Student: This site on tropinone reductase, a flowering-plant enzyme, mixes greasy side chains with charged glutamates. How does a nanobody cover the first while accommodating the second?

Target: MSETKLSLKDKRWSLHGMTALVTGGTRGLGHAIVEELAEFGAAVHICARSQEDIDKCLEQWKSKGLNVTGSVCDLLCSDQRKRLMETVGSIFQGKLNILVRFYT

Starting nanobody: EVQLVESGGGLVQPGGSLRLSCAASGFTSRIFISVWFRQAPGQEREFVALILSLAGTTDYSDSARGRFTISRDNAKNTVYLQMNSLKPEDTGVYFCAMRVKDPRNFRDGVDYWGQGTQVTVSS

The predicted pose of the binder on its target:
């Protein structure tokens, strides 16, 4: 059996089937972590304050074949945080495995 | 050229502990996943644990969860597997592996393997 050819079903090389929310994922360390999670198979949702920054990142990640969604959220606003969690719940059908928090 | 060198294997009694190390050298990428596999005689190689290099996210096989802990020391470029409550079923060769992704959105990763370190759990 070739050691290098085992299937992605073995979970050995991927986060396939996992879901993640990364707050502040449009720049810096957050952006890099979004790419890492998505490159290794997670479905990722990001939030940030600027729709324009989100749109630019999502377009670039889509061109790389990465499964990333995003929405605007000012994390200082409790109503917007509630709406973010409702959005995340809807997108991930109630399943959130990974939460990564960054200040933006 | 990436090289992975495992260490820390040995003979231990049931219920004992071992800490495996995997030292990486020649490594320049920031986007990679480190994985421990094991292989018992006559068996297929099986997944034990993984850790992402940047996010630090971990996952475990059902047999390892709760007993084994994967961790990484970025300063030493070393990945560890702390194995507690060892059972005879844990006997096998433990391999450190690493899949490196090109951040320029290449579809293929490059896989690197260590030579393996023997773990024997026996009374």
């Amino acid at each position: 059996m070739s050691e290098t050819k085992l299937s992605l079903k073995d979970k050995r090389w991927s986060l396939h089937g996992m879901t993640a929310l990364v707050t502040g994922g449009t720049r810096g360390l957050g952006h890099a972590i979004v790419e890492e999670l998505a490159e290794f198979g997670a479905a990722v949702h990001i939030c940030a304050r600027s729709q324009e920054d989100i749109d630019k990142c999502l377009e670039q990640w889509k061109s790389k074949g990465l499964n990333v969604t995003g929405s605007v959220c000012d994390l200082l606003c409790s109503d917007q945080r509630k709406r973010l969690m409702e959005t995340v719940g809807s997108i991930f059908q109630g399943k959130l495995n990974i939460l990564v928090r960054f200040y933006t | 050229e990436v090289q992975l060198v495992e260490s820390g294997g040995g003979l231990v009694q049931p219920g004992g502990s071992l800490r495996l190390s995997c030292a990486a050298s020649g490594f320049t990428s920031r986007i990679f996943i480190s994985v421990w596999f094991r292989q018992a005689p006559g068996q297929e190689r099986e997944f034990v644990a993984l850790i992402l290099s940047l996010a630090g996210t971990t996952d475990y096989s059902d047999s390892a969860r709760g007993r084994f802990t994967i961790s990484r020391d970025n300063a030493k470029n070393t990945v560890y597997l702390q194995m507690n409550s060892l059972k005879p079923e844990d006997t096998g060769v433990y391999f450190c592996a690493m899949r490196v992704k090109d951040p320029r959105n290449f579809r293929d990763g490059v896989d690197y393997w260590g030579q393996g370190t023997q773990v024997t759990v026996s009374s």

Tutor: All structures and outcomes here are computed rather than measured, so real binding may differ. Numbering is sequential along each chain, not by antibody convention. Initially, the binder's CDR2 loop lies against the target helix bearing E36, while CDR1 and CDR3 meet target W13 and F40.

Student: Binder F32 grazes target E36 and F40, and binder R99 rests on target W13. Where does F32→V + R99→Y stand relative to the start?

Tutor: Far behind, in the prediction. No reliable placement emerges, so contacts cannot say which mutation is responsible.

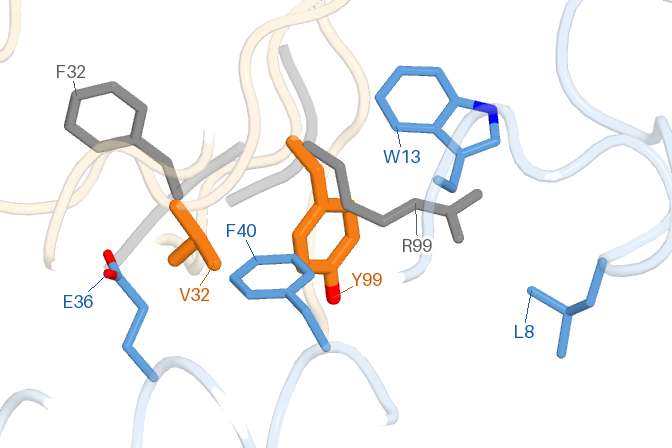
F32→V + R99→Y overlaid on the earlier pose near target W13, E36 and F40, with old side chains gray, new ones orange and target residues blue. Only one of the repeated predictions is pictured each time, with dashes for its possible hydrogen bonds; the description keeps to bonds found in a majority of the models.

Student: Binder L54 touches target L29, A32, I33 and E36, and binder D111 meets target W13. Is binding better or worse after L54→I + D111→M?

Tutor: Predicted to be worse, with an uncertain pose. Isoleucine's branching near the backbone may fit poorly, or the lost aspartate may matter.

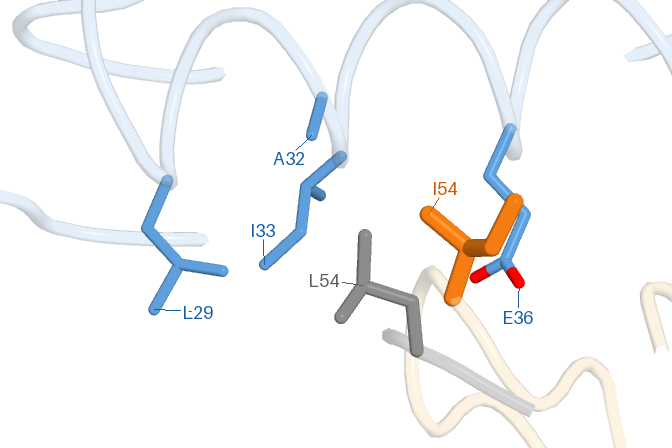
L54→I on the earlier pose, beside target L29, A32, I33 and E36.

Student: Does R99→G + D102→S help or hurt? The arginine contacts target W13, while the aspartate has no steady partner.

Tutor: It is expected to hurt. The complex is unresolved, perhaps because glycine loosens CDR3.

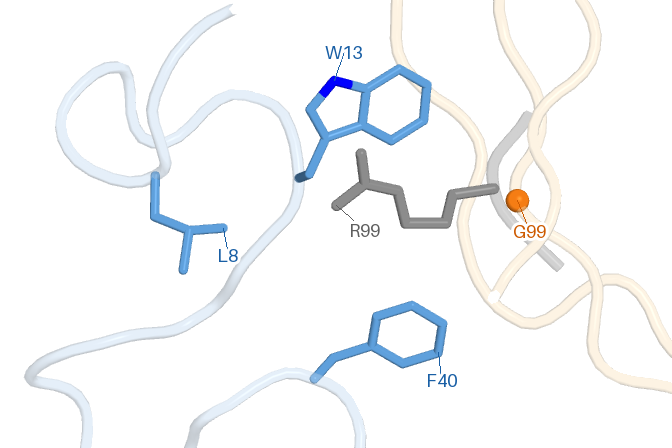
R99→G on the earlier pose, near target L8, W13 and F40.

Student: Would R99→N + K101→R raise or lower binding? The old residues touch target W13 and F40, respectively.

Tutor: Lower it sharply, the prediction suggests, leaving no dependable pose. An arginine nearby apparently cannot replace the one at binder position 99.

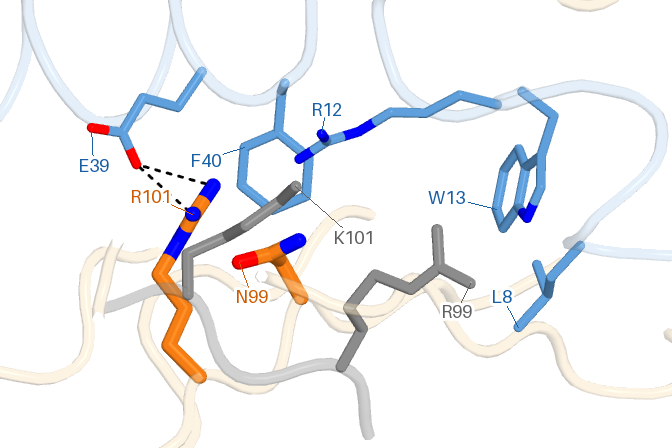
R99→N + K101→R with target W13, E39 and F40.

Student: Binder F32 skims target E36 and F40, and binder T57 sits against target L15 and I98. Where does F32→L + T57→V stand?

Tutor: Behind the running best, as computed. Without a trustworthy pose, the cause stays open.

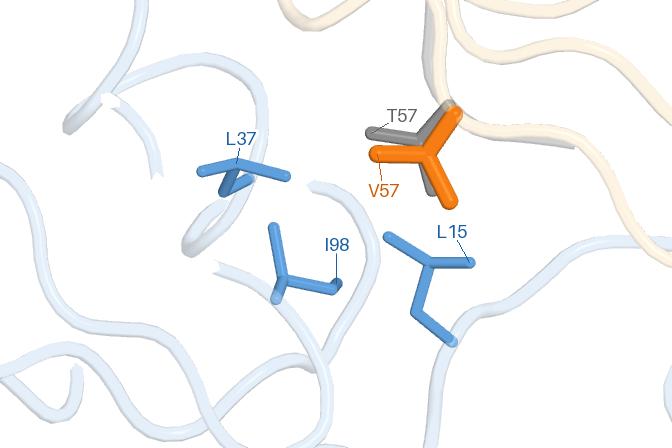
T57→V on the earlier pose, beside target L15, L37 and I98.

Student: Binder I33 leans on target W13 and F40, while binder L50 brushes target R12, S14 and L15. Better or worse after I33→P + L50→D?

Tutor: Much worse in the model, with no clear placement. Proline may distort the backbone, and aspartate may be costly to bury.

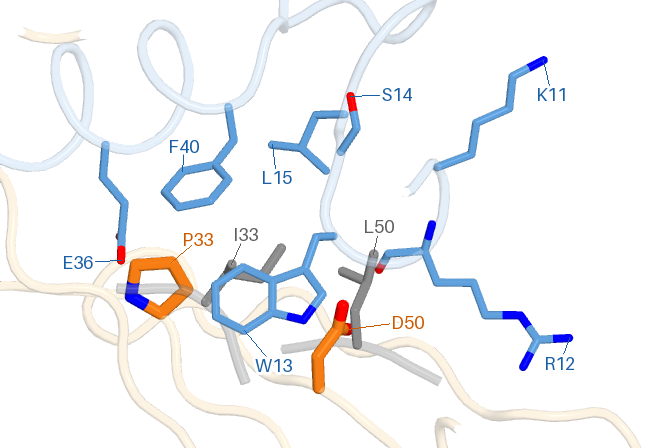
I33→P + L50→D with target R12, W13, L15 and F40.

Student: Binder L52 nestles among target L15, E36, L37 and F40, while binder M98 hardly reaches target W13. Does L52→F + M98→D help or hurt?

Tutor: It hurts predicted binding, and the pose is unsettled. The ring may crowd leucine's niche, or the new charge may disturb CDR3.

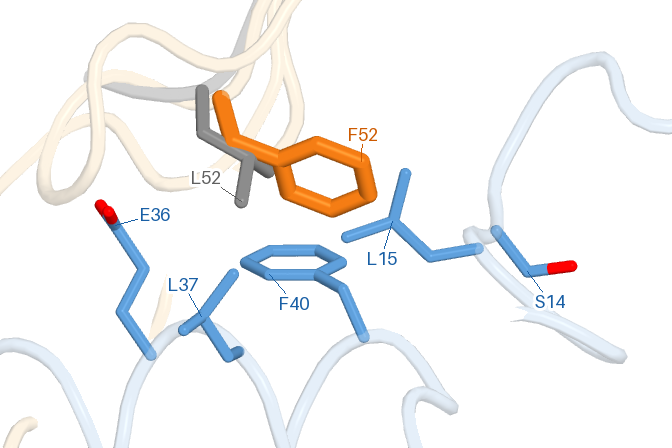
L52→F on the earlier pose, among target L15, E36, L37 and F40.

Student: L52→Y + S53→N changes that same leucine and a serine hydrogen-bonded to target E36. Would binding rise or fall?

Tutor: A steep fall is expected. No convincing pose forms, again suggesting limited room at binder position 52, though losing serine could contribute.

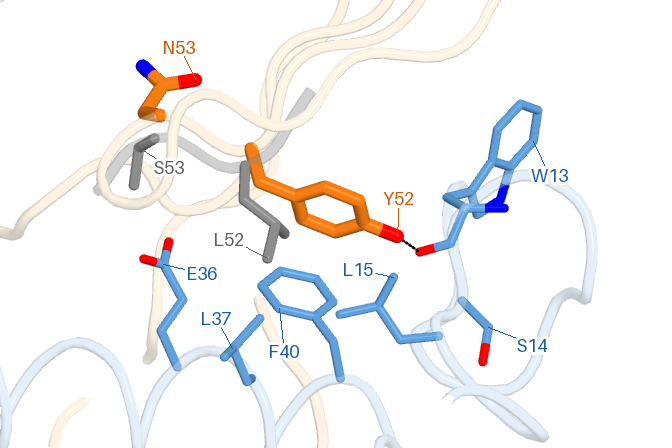
L52→Y + S53→N with target L15, E36, L37 and F40.

Student: Neither binder S34 nor G109 has a steady target contact. Where does S34→T + G109→L stand?

Tutor: Ahead in the prediction, so it becomes the running best. Binder L109 reaches target F40, while binder T34 remains without a partner. The pose shifts: binder R99 gains target F40, and binder K101 moves from there to target E39. Covering the aromatic ring plausibly helps, although threonine could also act indirectly.

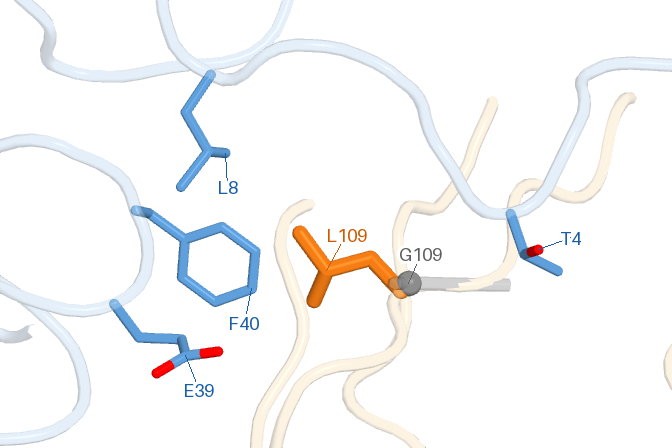
G109→L with target L8, E39 and F40.

Student: Binder L54 now touches target A32 and E36, its backbone bonding to the latter, and binder Y112 has no lasting contact. Better or worse after L54→D + Y112→V?

Tutor: Far worse, as modelled. The pose is uncertain, but repulsion between aspartate and target E36 is a reasonable guess.

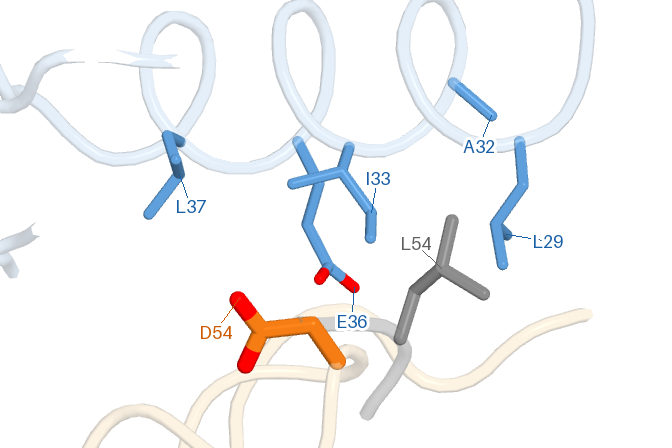
L54→D on the earlier pose, near target A32, I33 and E36.

Student: Does F32→Q + R107→N help or hurt? The phenylalanine lightly contacts target E36 and F40, and the arginine holds nothing steadily.

Tutor: It is predicted to hurt. Binder Q32 settles against target F40, but binder S53 loses its side-chain hydrogen bond to target E36, and binder K101 leaves target E39. Those losses may outweigh the gain.

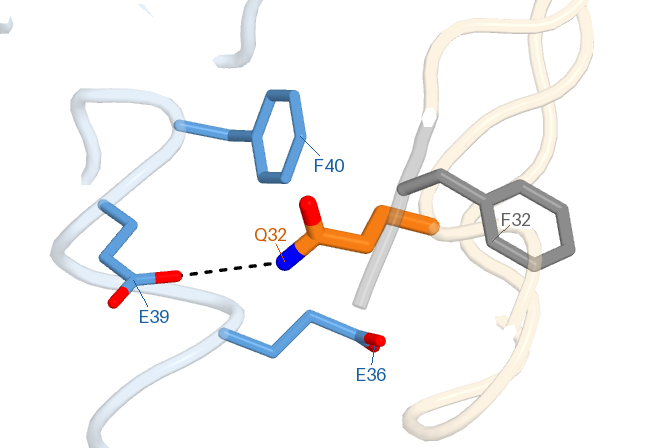
F32→Q with target E36, E39 and F40.

Student: Binder I33 contacts target W13 and F40, and binder T57 contacts target L15 and I98. Would I33→G + T57→V raise or lower binding?

Tutor: Raise it, by prediction, and both mutations carry forward. Valine keeps threonine's nonpolar neighbours, while glycine only grazes target F40. In a shifted pose, binder R30 forms a salt bridge with target E35 and a hydrogen bond to the backbone of target A32. Some contacts go, including binder S53's side-chain bond. Removing bulk may permit the shift, and valine suits a greasy patch, but neither mutation is isolated.

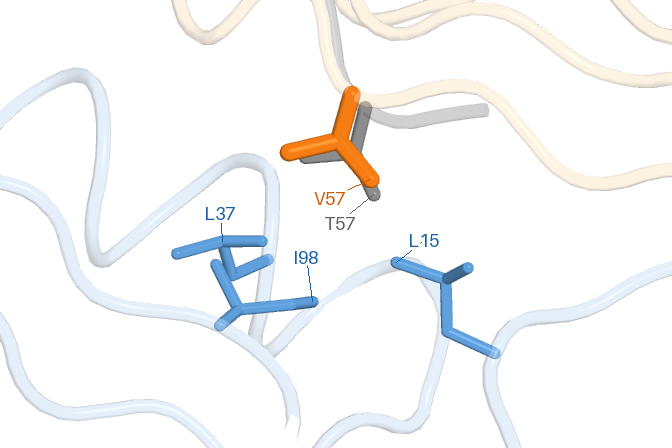
T57→V with target L15, L37 and I98.

Student: Binder F32 now lies across target E35, E36 and E39, with binder G33 just reaching target F40. Where does F32→Y + G33→L stand?

Tutor: Behind, as computed. Leucine regains target W13 and F40, but the pose moves, tyrosine makes only glancing contact, and binder R30 loses target A32 and E35. Bulk at binder position 33 may push the nanobody back toward its earlier arrangement.

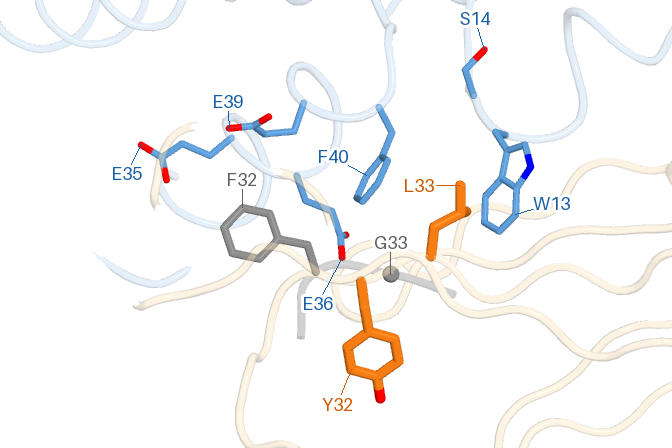
F32→Y + G33→L with target W13, E35, E36, E39 and F40.

Student: Binder R30 pairs with target E35 and E36, and binder V57 touches target L15 and I98. Better or worse after R30→Y + V57→W?

Tutor: Predicted to be much worse, without a credible pose. Tyrosine cannot form those salt bridges, and tryptophan may be too large.

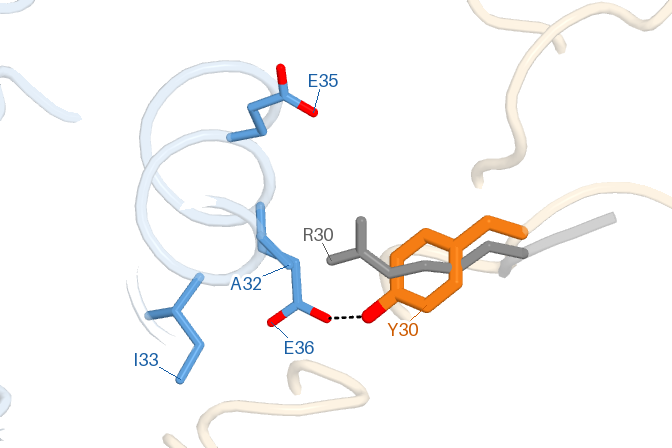
R30→Y with target A32, E35 and E36.

Student: Binder A55 touches target I33 and bonds through its backbone to target E36. Binder R99 contacts target L8, K9 and F40 and bonds to target E39's backbone. Does A55→S + R99→K help or hurt?

Tutor: It hurts greatly in the model. Serine keeps alanine's contacts and lysine forms a salt bridge with target E39, but arginine's backbone bond disappears, and binder R30 loses its hold on target A32. Positive charge alone seems insufficient at binder position 99.

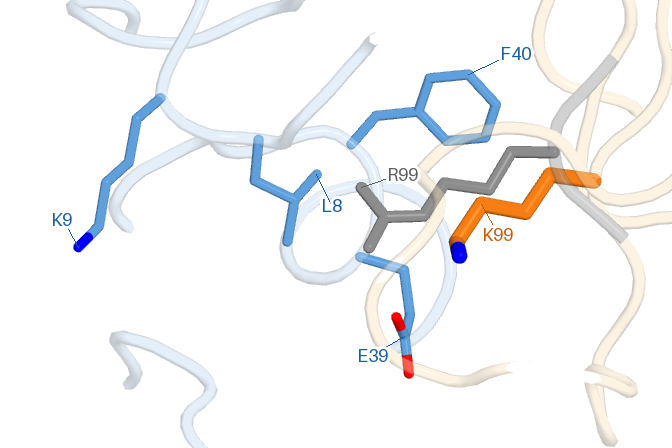
R99→K with target L8, K9, E39 and F40.

Student: Binder L54 touches target L29, I33 and E36, and binder R107's backbone bonds to target K64. Would L54→R + R107→N raise or lower binding?

Tutor: A rise is expected, making this the running best. Binder R54 retains target L29 and the backbone bond to target E36, asparagine scarcely reaches target K64, and binder F37 gains target L8. Arginine may suit the acidic surroundings, but no new salt bridge appears, so the contacts leave the gain partly unexplained.

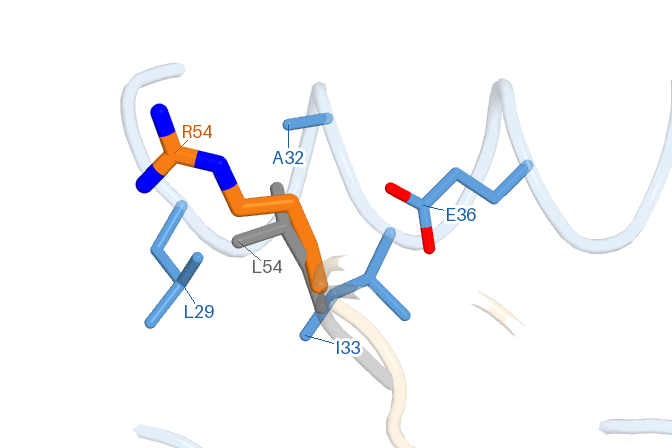
L54→R with target L29, A32, I33 and E36.

Student: Binder L52 still sits among target L15, E36, L37 and F40, and binder V57 against target L15 and I98. Where does L52→P + V57→T stand?

Tutor: Far behind in predicted binding, with no reliable placement. Proline may deform CDR2, while threonine returns a hydroxyl to a nonpolar patch.

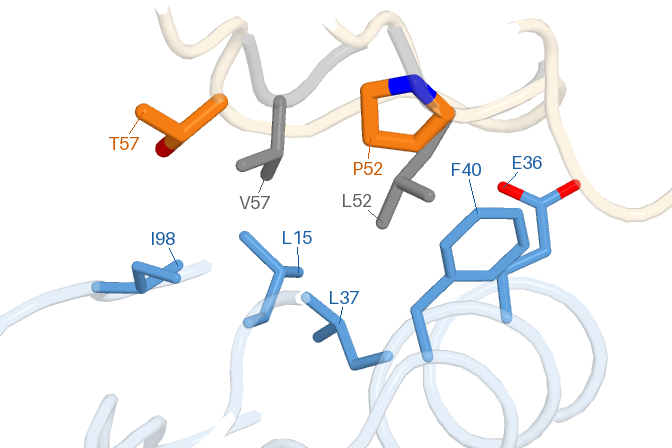
L52→P + V57→T on the earlier pose, near target L15, L37, F40 and I98.

Student: Binder R54 contacts target L29 and E36, and binder R99 holds target L8, F40 and the E39 backbone. Better or worse after R54→E + R99→I?

Tutor: Far worse, as computed, and the pose is unresolved. Glutamate probably repels target E36, and isoleucine's side chain cannot donate a hydrogen bond.

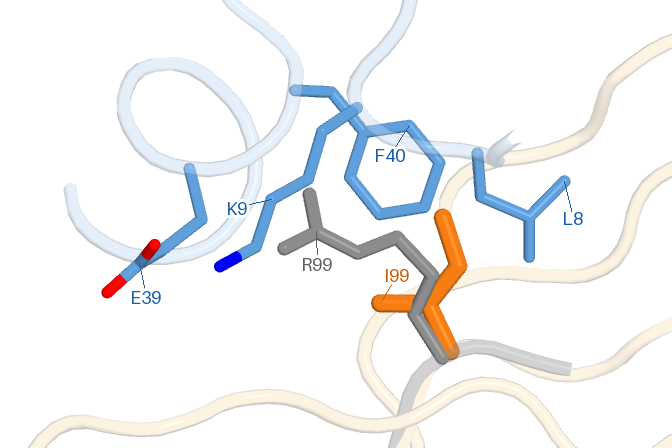
R99→I on the earlier pose, near target L8, K9, E39 and F40.

Student: Which design is best overall?

Tutor: The one carrying I33→G + S34→T + L54→R + T57→V + R107→N + G109→L. It is predicted to bind far better than the start, with moderate confidence in its interface.

Its sequence: EVQLVESGGGLVQPGGSLRLSCAASGFTSRIFGTVWFRQAPGQEREFVALILSRAGVTDYSDSARGRFTISRDNAKNTVYLQMNSLKPEDTGVYFCAMRVKDPRNFNDLVDYWGQGTQVTVSS

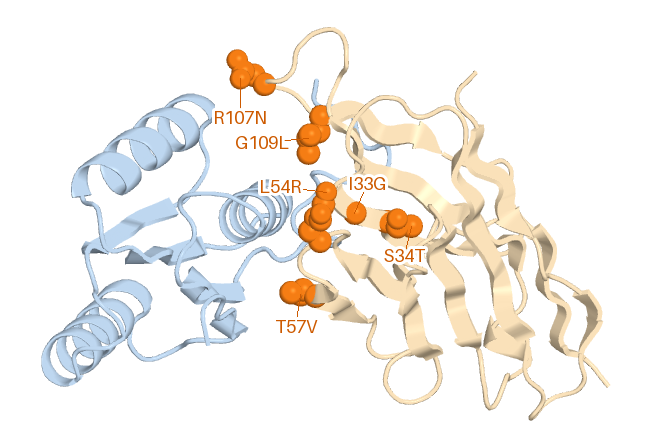
The final complex, with the target pale blue, the binder pale orange and side chains that differ from the start as orange spheres.

Student: What does this target want from a binder?

Tutor: The predictions favor modest aliphatic side chains at binder positions 52 and 57, covering the patch formed by target L15, L37, F40 and I98. Along the acidic helix, they favor binder R30 pairing with target E35 and E36, binder F32 lying alongside, and the backbone of binder residues 53 to 55 bonding to target E36. Binder R99 combines contact with target L8 and F40 with a bond to target E39's backbone, and every variant replacing it falls behind.

On the binder, glycine at 33, arginine at 54 and leucine at 109 accompany predicted gains. Acids at 50 or 54, aromatics at 52 or 57, and proline at 33 or 52 accompany losses and look best avoided. Because the mutations come in pairs, each single-position preference remains an inference.